Biochemist: The target is a DUF4145 domain-containing protein from Pseudomonadota: MSPDVFIDDFKLTETTEELHAILGRCIIIATRFDNLCDHGSKFIKIRKAREKLSDDEFAALTTSLFDKYPNLNNNINFLPVGQTAQDALHAAREARNEVAHSLSIGMIGCLDIRIDESAFKQQVPSLITRIATGDYLISTIISLLNKEAVPNYTENDYKRKITEE

The starting binder is a nanobody: QLQLVESGGGLVQAGGSMRLSCAASRNIYVYAMGWHRQAPGKQRELVAKILYRYTKYADSVKGRFTISRDNTKNTVYLQMNSLKVEDTAVYYCAAFEIFGDEEYWGQGTQVTVSS

Here is the predicted structure of the unmutated complex.
Amino acid sequence: MSPDVFIDDFKLTETTEELHAILGRCIIIATRFDNLCDHGSKFIKIRKAREKLSDDEFAALTTSLFDKYPNLNNNINFLPVGQTAQDALHAAREARNEVAHSLSIGMIGCLDIRIDESAFKQQVPSLITRIATGDYLISTIISLLNKEAVPNYTENDYKRKITEE
Amino acid sequence: QLQLVESGGGLVQAGGSMRLSCAASRNIYVYAMGWHRQAPGKQRELVAKILYRYTKYADSVKGRFTISRDNTKNTVYLQMNSLKVEDTAVYYCAAFEIFGDEEYWGQGTQVTVSS
């Protein structure tokens, strides 16, 4: 395989534009899901530490947390949520892992291997939906946790609003 | 305390359909909802669960049962199609808090599938 064949596989056509847009949407939602789970995990760690640490110790902790590379599996497991929420987030993690595999298949054209457009278009919408389901869940979890970061009466106010509506 | 009331159970012939409903006394937005069942002489098992758009089914009911929720009515449904004799059980509605260990269960409704 020559570099010239590689370049031709990246030529923009209506078909490649559509495939690239689908892949772009997959990457966007997968990255957002990863980042939200990492944010949620760090939020919990910072909140717990803020209650126990001096200002200097807290600054050192926050610097250390943001220097680490994220691990999606560990970030999900750290969230203080029940089993059904854990299962839902891990189902989205599994779909996000499948996106990485599908991205490799989508780049097979760079290796002079044709994409099975029909199979790809059939699989990717399901992957997007599964990741989006998890993304909605983690966004909701973070929103609920943010309300719990205010004094404890905020949790009661939230539960009251939810139950009354 | 969250109250759960099941309805819709009864006797149905094999191959038939039935829809169970579970009405909650309060908003279910912060709860994972589910259906479990217990056949005579067996342990209670998960049938289906739902949290927002996430759903999960027991392998024995996939493709035949559908769980859904209507947050405006605080109600969870189980649509059961292509019923088999082995689906005969007491069906329980359950709610699990997202952030806690609190569990809430209904009293159960009998589903009997006759051959």

Where do they meet?

Structural biologist: On target helices and adjoining loops. Numbering each chain sequentially, the binder's CDR2 lies against target T84, D87, A88, Y136 and L137, CDR3 against V81, G82, L144 and L145, and CDR1 near T140 and I162. All the structures and binding effects we discuss are predicted, not measured.

Biochemist: How does the binder mutation R53S rank against the start, our first reference?

Structural biologist: Above it in predicted binding. R53 rests against target T133, whereas serine hydrogen-bonds to target E155 and K159, with a backbone bond to E155 too. A small hydroxyl side chain seems to fit this charged spot. This design becomes the reference.

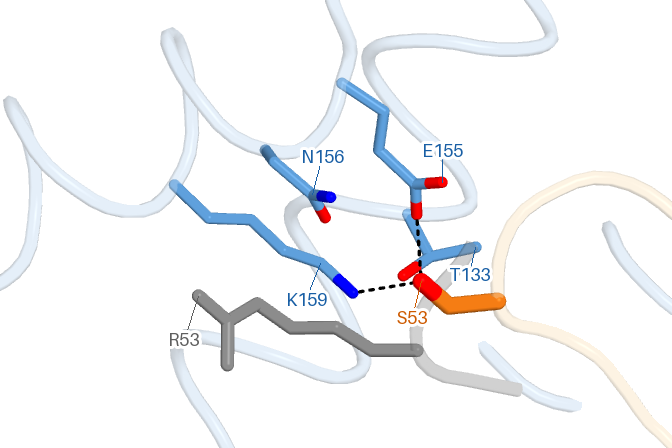
R53S, with the old side chain gray, the new one orange, and target T133, E155, N156 and K159 blue. The close-ups each come from a single predicted structure, whose polar contacts are dashed; the text counts only contacts that most of the models share.

Biochemist: Does Y54W bring stronger binding?

Structural biologist: No, predicted binding matches the reference. Tyrosine lies across target T84, D87, A88 and A91, and tryptophan keeps all but T84. Either ring can apparently cover the helix face left open by those small alanines. Y54 stays.

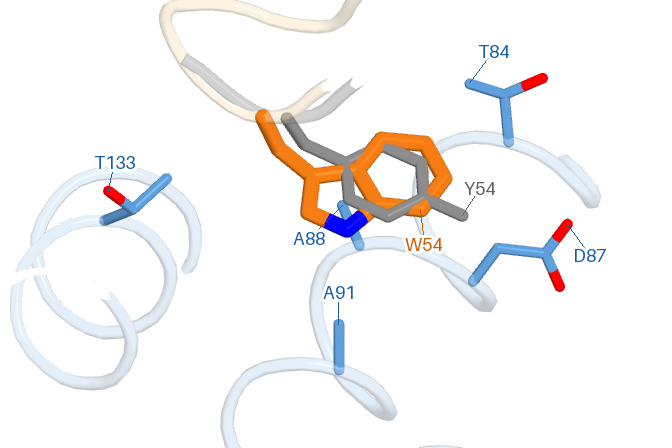
Y54W beside target T84, D87, A88 and A91.

Biochemist: Tell me whether V30H raises binding.

Structural biologist: It does, in the predictions. In the reference, V30 of CDR1 has no consistent partner, while histidine reaches target V150. Binder Y29 also gains contact with target T154 but loses its hydrogen bond to Y136. Histidine's longer reach may explain the gain, and H30 is carried forward.

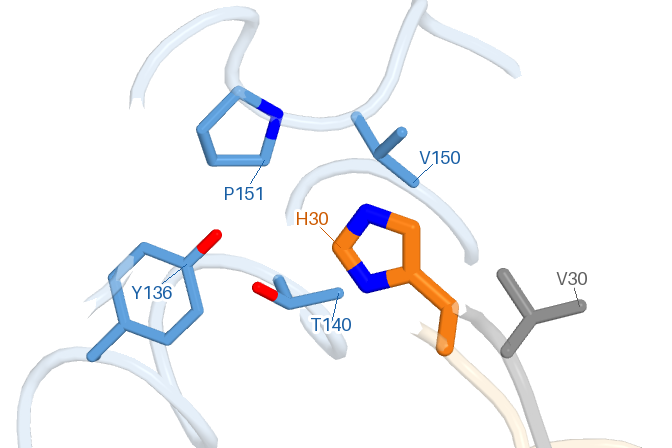
V30H near target Y136, T140, V150 and P151.

Biochemist: Suppose S53H were present. Would this be a poorer binder?

Structural biologist: Yes, a far poorer one is predicted. Histidine contacts target T129 and hydrogen-bonds to E155 and N156, but loses serine's bond to K159 and the backbone bond to E155. Since arginine also ranks below serine, I infer that bulk disturbs this polar arrangement. S53 stays.

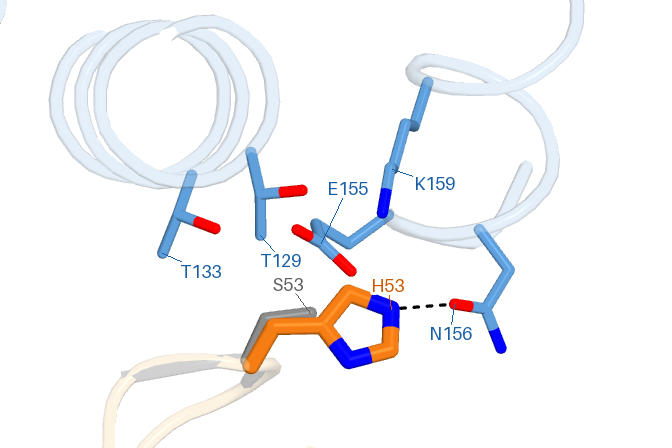
S53H among target T129, E155, N156 and K159.

Biochemist: Does Y54A weaken the interaction?

Structural biologist: Yes, the predicted loss is large. This design cannot be placed reliably on the target, so its contacts are unknown. Presumably a methyl group cannot replace a ring spanning target T84 to A91.

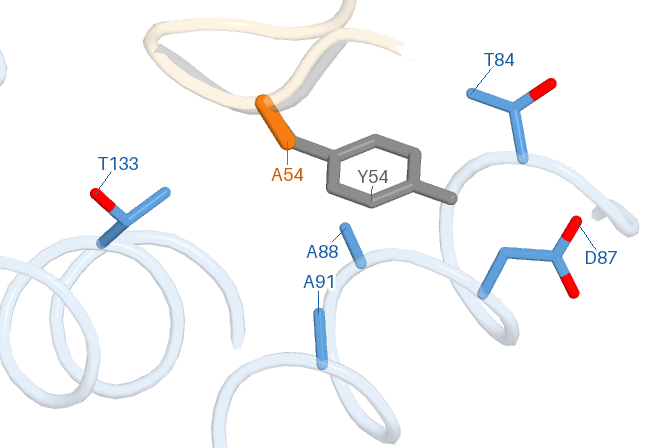
Y54A laid onto the earlier design's pose, beside target T84, D87, A88 and A91.

Biochemist: Where does E97T rank?

Structural biologist: Above the reference, as modelled. In CDR3, E97 only grazes target G82, and threonine has no stable contact. However, binder F99 gains a backbone-to-backbone hydrogen bond with G82 while leaving P80. The benefit may be indirect, through how the loop settles or the removal of a charge. T97 joins the reference.

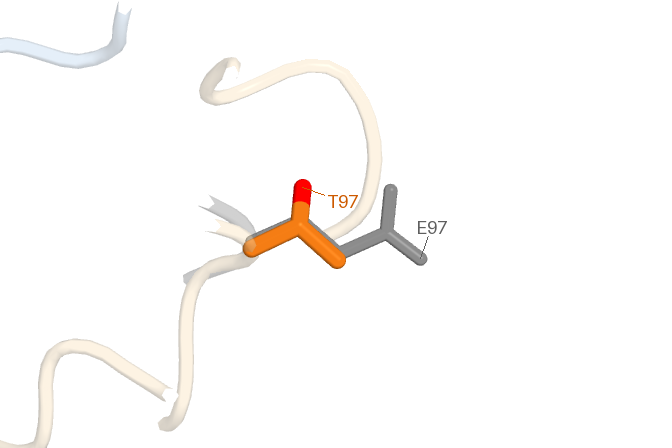
E97T, with no target residue close enough to be drawn.

Biochemist: Does F99V make binding stronger?

Structural biologist: No, computed binding is about equal. Phenylalanine contacts target V81, L144 and L145. Valine keeps both leucines, trades V81 for I141 and loses the G82 backbone bond. Binder I98 now meets target L144, and binder G100 forms a backbone bond with target P80, perhaps compensating. F99 stays.

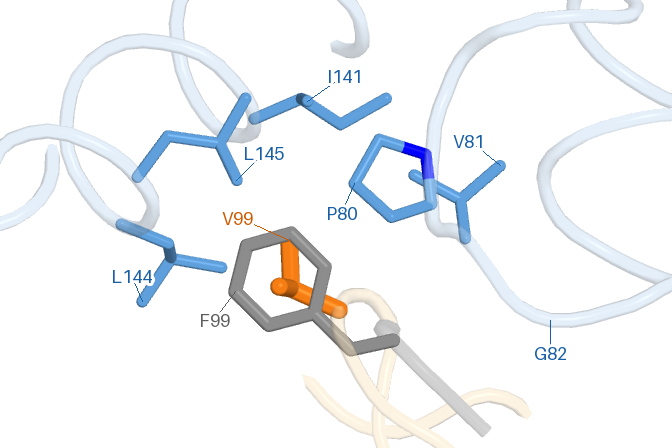
F99V with target P80, V81, G82, I141, L144 and L145.

Biochemist: Does Y54R raise binding?

Structural biologist: It doesn't; it lowers predicted binding sharply. Arginine still touches target A88 and A91 but loses T84 and D87, forming no salt bridge with that aspartate. A flexible, charged chain seems a poor substitute for an aromatic face.

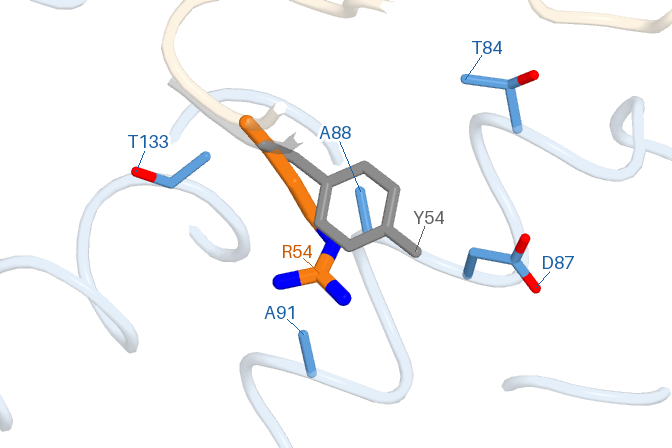
Y54R alongside target T84, D87, A88 and A91.

Biochemist: With Y52R, would the nanobody bind less well?

Structural biologist: Yes, it is expected to. Y52 sits against target Y136, L137 and E155. Arginine keeps Y136 and hydrogen-bonds to T140, but gives up E155 and L137, and binder I98 also leaves L137. The new bond probably cannot repay the lost hydrophobic packing.

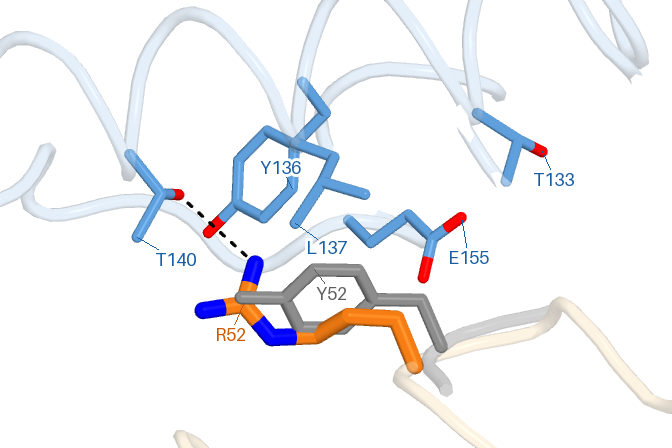
Y52R near target Y136, L137, T140 and E155.

Biochemist: Does L51Q loosen the interaction?

Structural biologist: No, the modelled interaction is essentially unaffected. Leucine nestles against target T84, A85 and L137, while glutamine only brushes these, A88 and T133. Binder I98 loses target L137, and binder F99 its G82 bond. The contacts don't explain this tolerance. L51 stays.

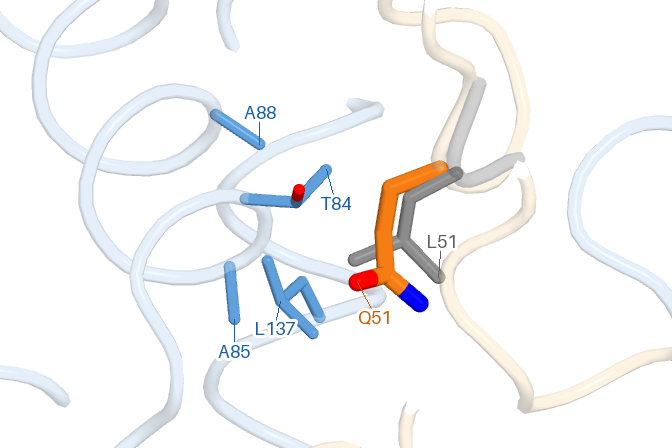
L51Q beside target T84, A85, A88 and L137.

Biochemist: How does Y52G compare with the reference?

Structural biologist: It ranks below it in predicted binding. Glycine loses the ring's contacts with target Y136 and L137 and scarcely reaches E155. Binder Y29 and S53 gain hydrogen bonds, but Y29 and I98 lose packing. As with arginine, polar gains apparently fail to replace the ring.

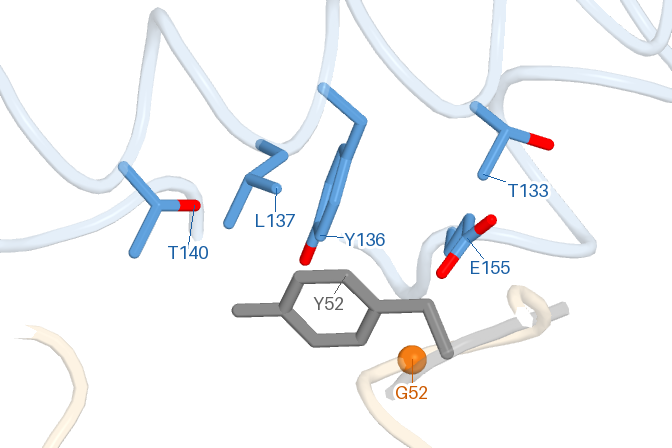
Y52G with target T133, Y136, L137 and E155.

Biochemist: Does stronger binding result from Y54G?

Structural biologist: No, predicted binding weakens. Tyrosine's helix contacts vanish, and glycine merely skims target T133. Binder K56 gains a salt bridge with target D87, and binder S53 a hydrogen bond to T133, seemingly too little to compensate. Why glycine costs less than alanine is unclear.

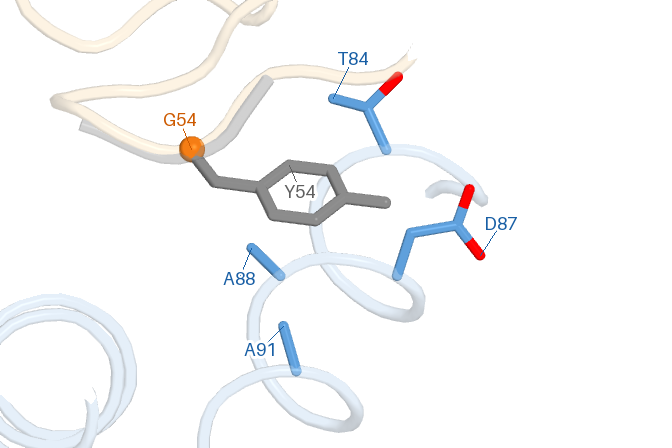
Y54G near target T84, D87, A88 and A91.

Biochemist: Say whether G100H increases binding.

Structural biologist: It doesn't; computed binding is flat. Histidine leans on target G82, which glycine hardly reaches, but binder F99 loses its backbone bond there. Nearby packing also shifts, so gains and losses may cancel. G100 stays.

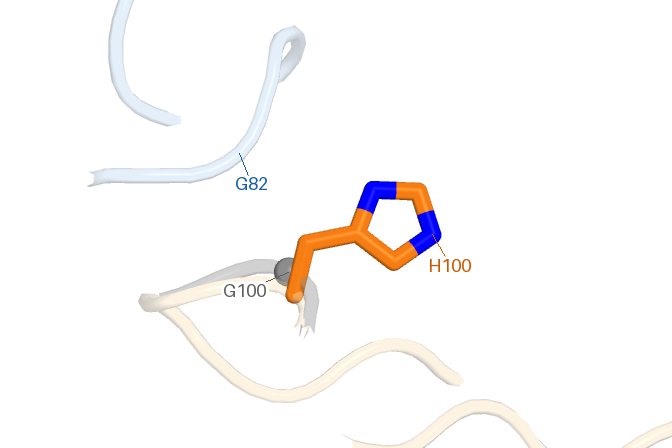
G100H next to target G82.

Biochemist: Suppose we had F99I. Would binding be poorer?

Structural biologist: No, it is predicted to be about as good. Like valine, isoleucine holds target L144 and L145, exchanges V81 for I141 and drops the G82 bond, while binder G100 bonds to the backbone of target P80. This hydrophobic patch appears not to need a ring.

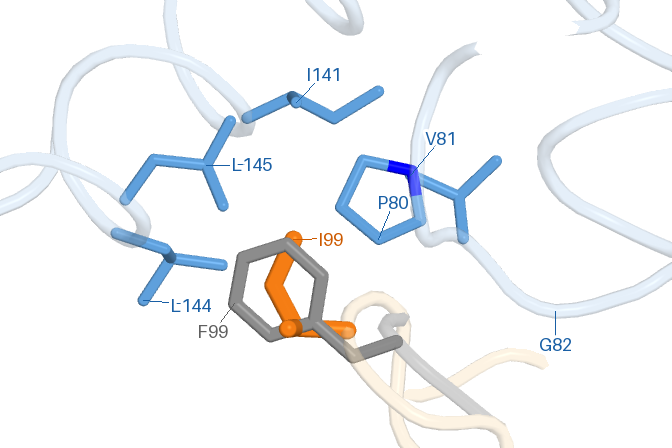
F99I among target V81, I141, L144 and L145.

Biochemist: Does F99M weaken the interaction?

Structural biologist: No, its computed strength is essentially unchanged. Methionine retains target V81, L144 and L145 and adds P80, though the G82 bond goes. Every residue tried here reaches both leucines, which may be what matters. The reference keeps F99.

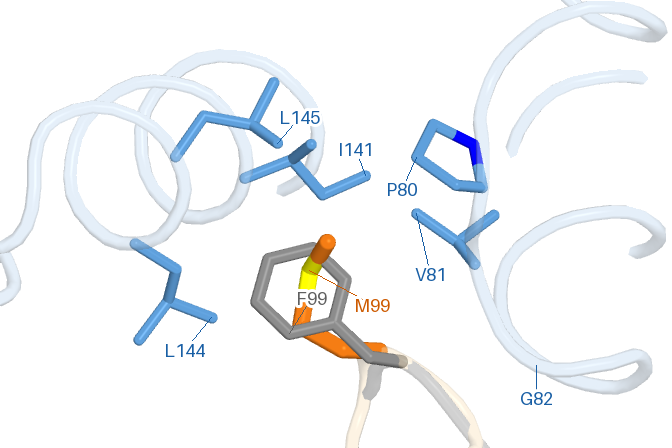
F99M beside target P80, V81, L144 and L145.

Biochemist: How should Y54K be ranked?

Structural biologist: Far below the reference in predicted binding. Like arginine, lysine keeps target A88 and A91 but loses T84 and D87. Binder K56 forms a salt bridge with D87, yet that apparently cannot make up for replacing the ring with a charged chain.

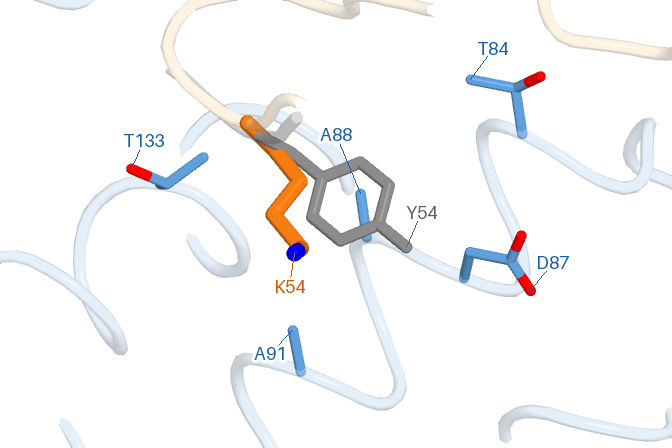
Y54K with target T84, D87, A88 and A91.

Biochemist: Which design ranks highest overall?

Structural biologist: R53S/V30H/E97T, predicted to bind far better than the start, with moderate confidence in its interface: QLQLVESGGGLVQAGGSMRLSCAASRNIYHYAMGWHRQAPGKQRELVAKILYSYTKYADSVKGRFTISRDNTKNTVYLQMNSLKVEDTAVYYCAAFTIFGDEEYWGQGTQVTVSS

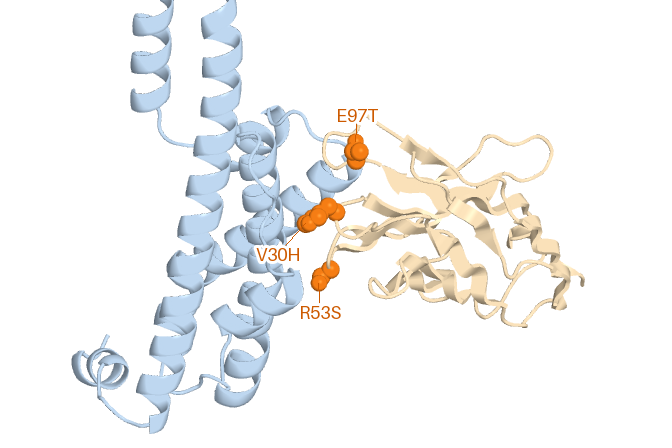
The whole final complex, target pale blue and binder pale orange, with the R53S/V30H/E97T side chains as orange spheres.

Biochemist: So what does this target want from a binder?

Structural biologist: The predictions favor a small polar residue between two aromatics in CDR2: tyrosine at 52 against target Y136 and L137, serine at 53 bonding to E155 and K159, and tyrosine or tryptophan at 54 over D87, A88 and A91. Binder K49's salt bridge with target D87 and binder I98's backbone bond with target G82 also feature, though neither residue is varied.

They also favor histidine at binder position 30, near target V150, and threonine over glutamate at 97. Position 99 accepts several hydrophobic shapes against target L144 and L145, while 51 tolerates glutamine and 100 histidine. They argue against arginine or histidine at 53, and against trading the rings at 52 or 54 for tiny or positively charged residues.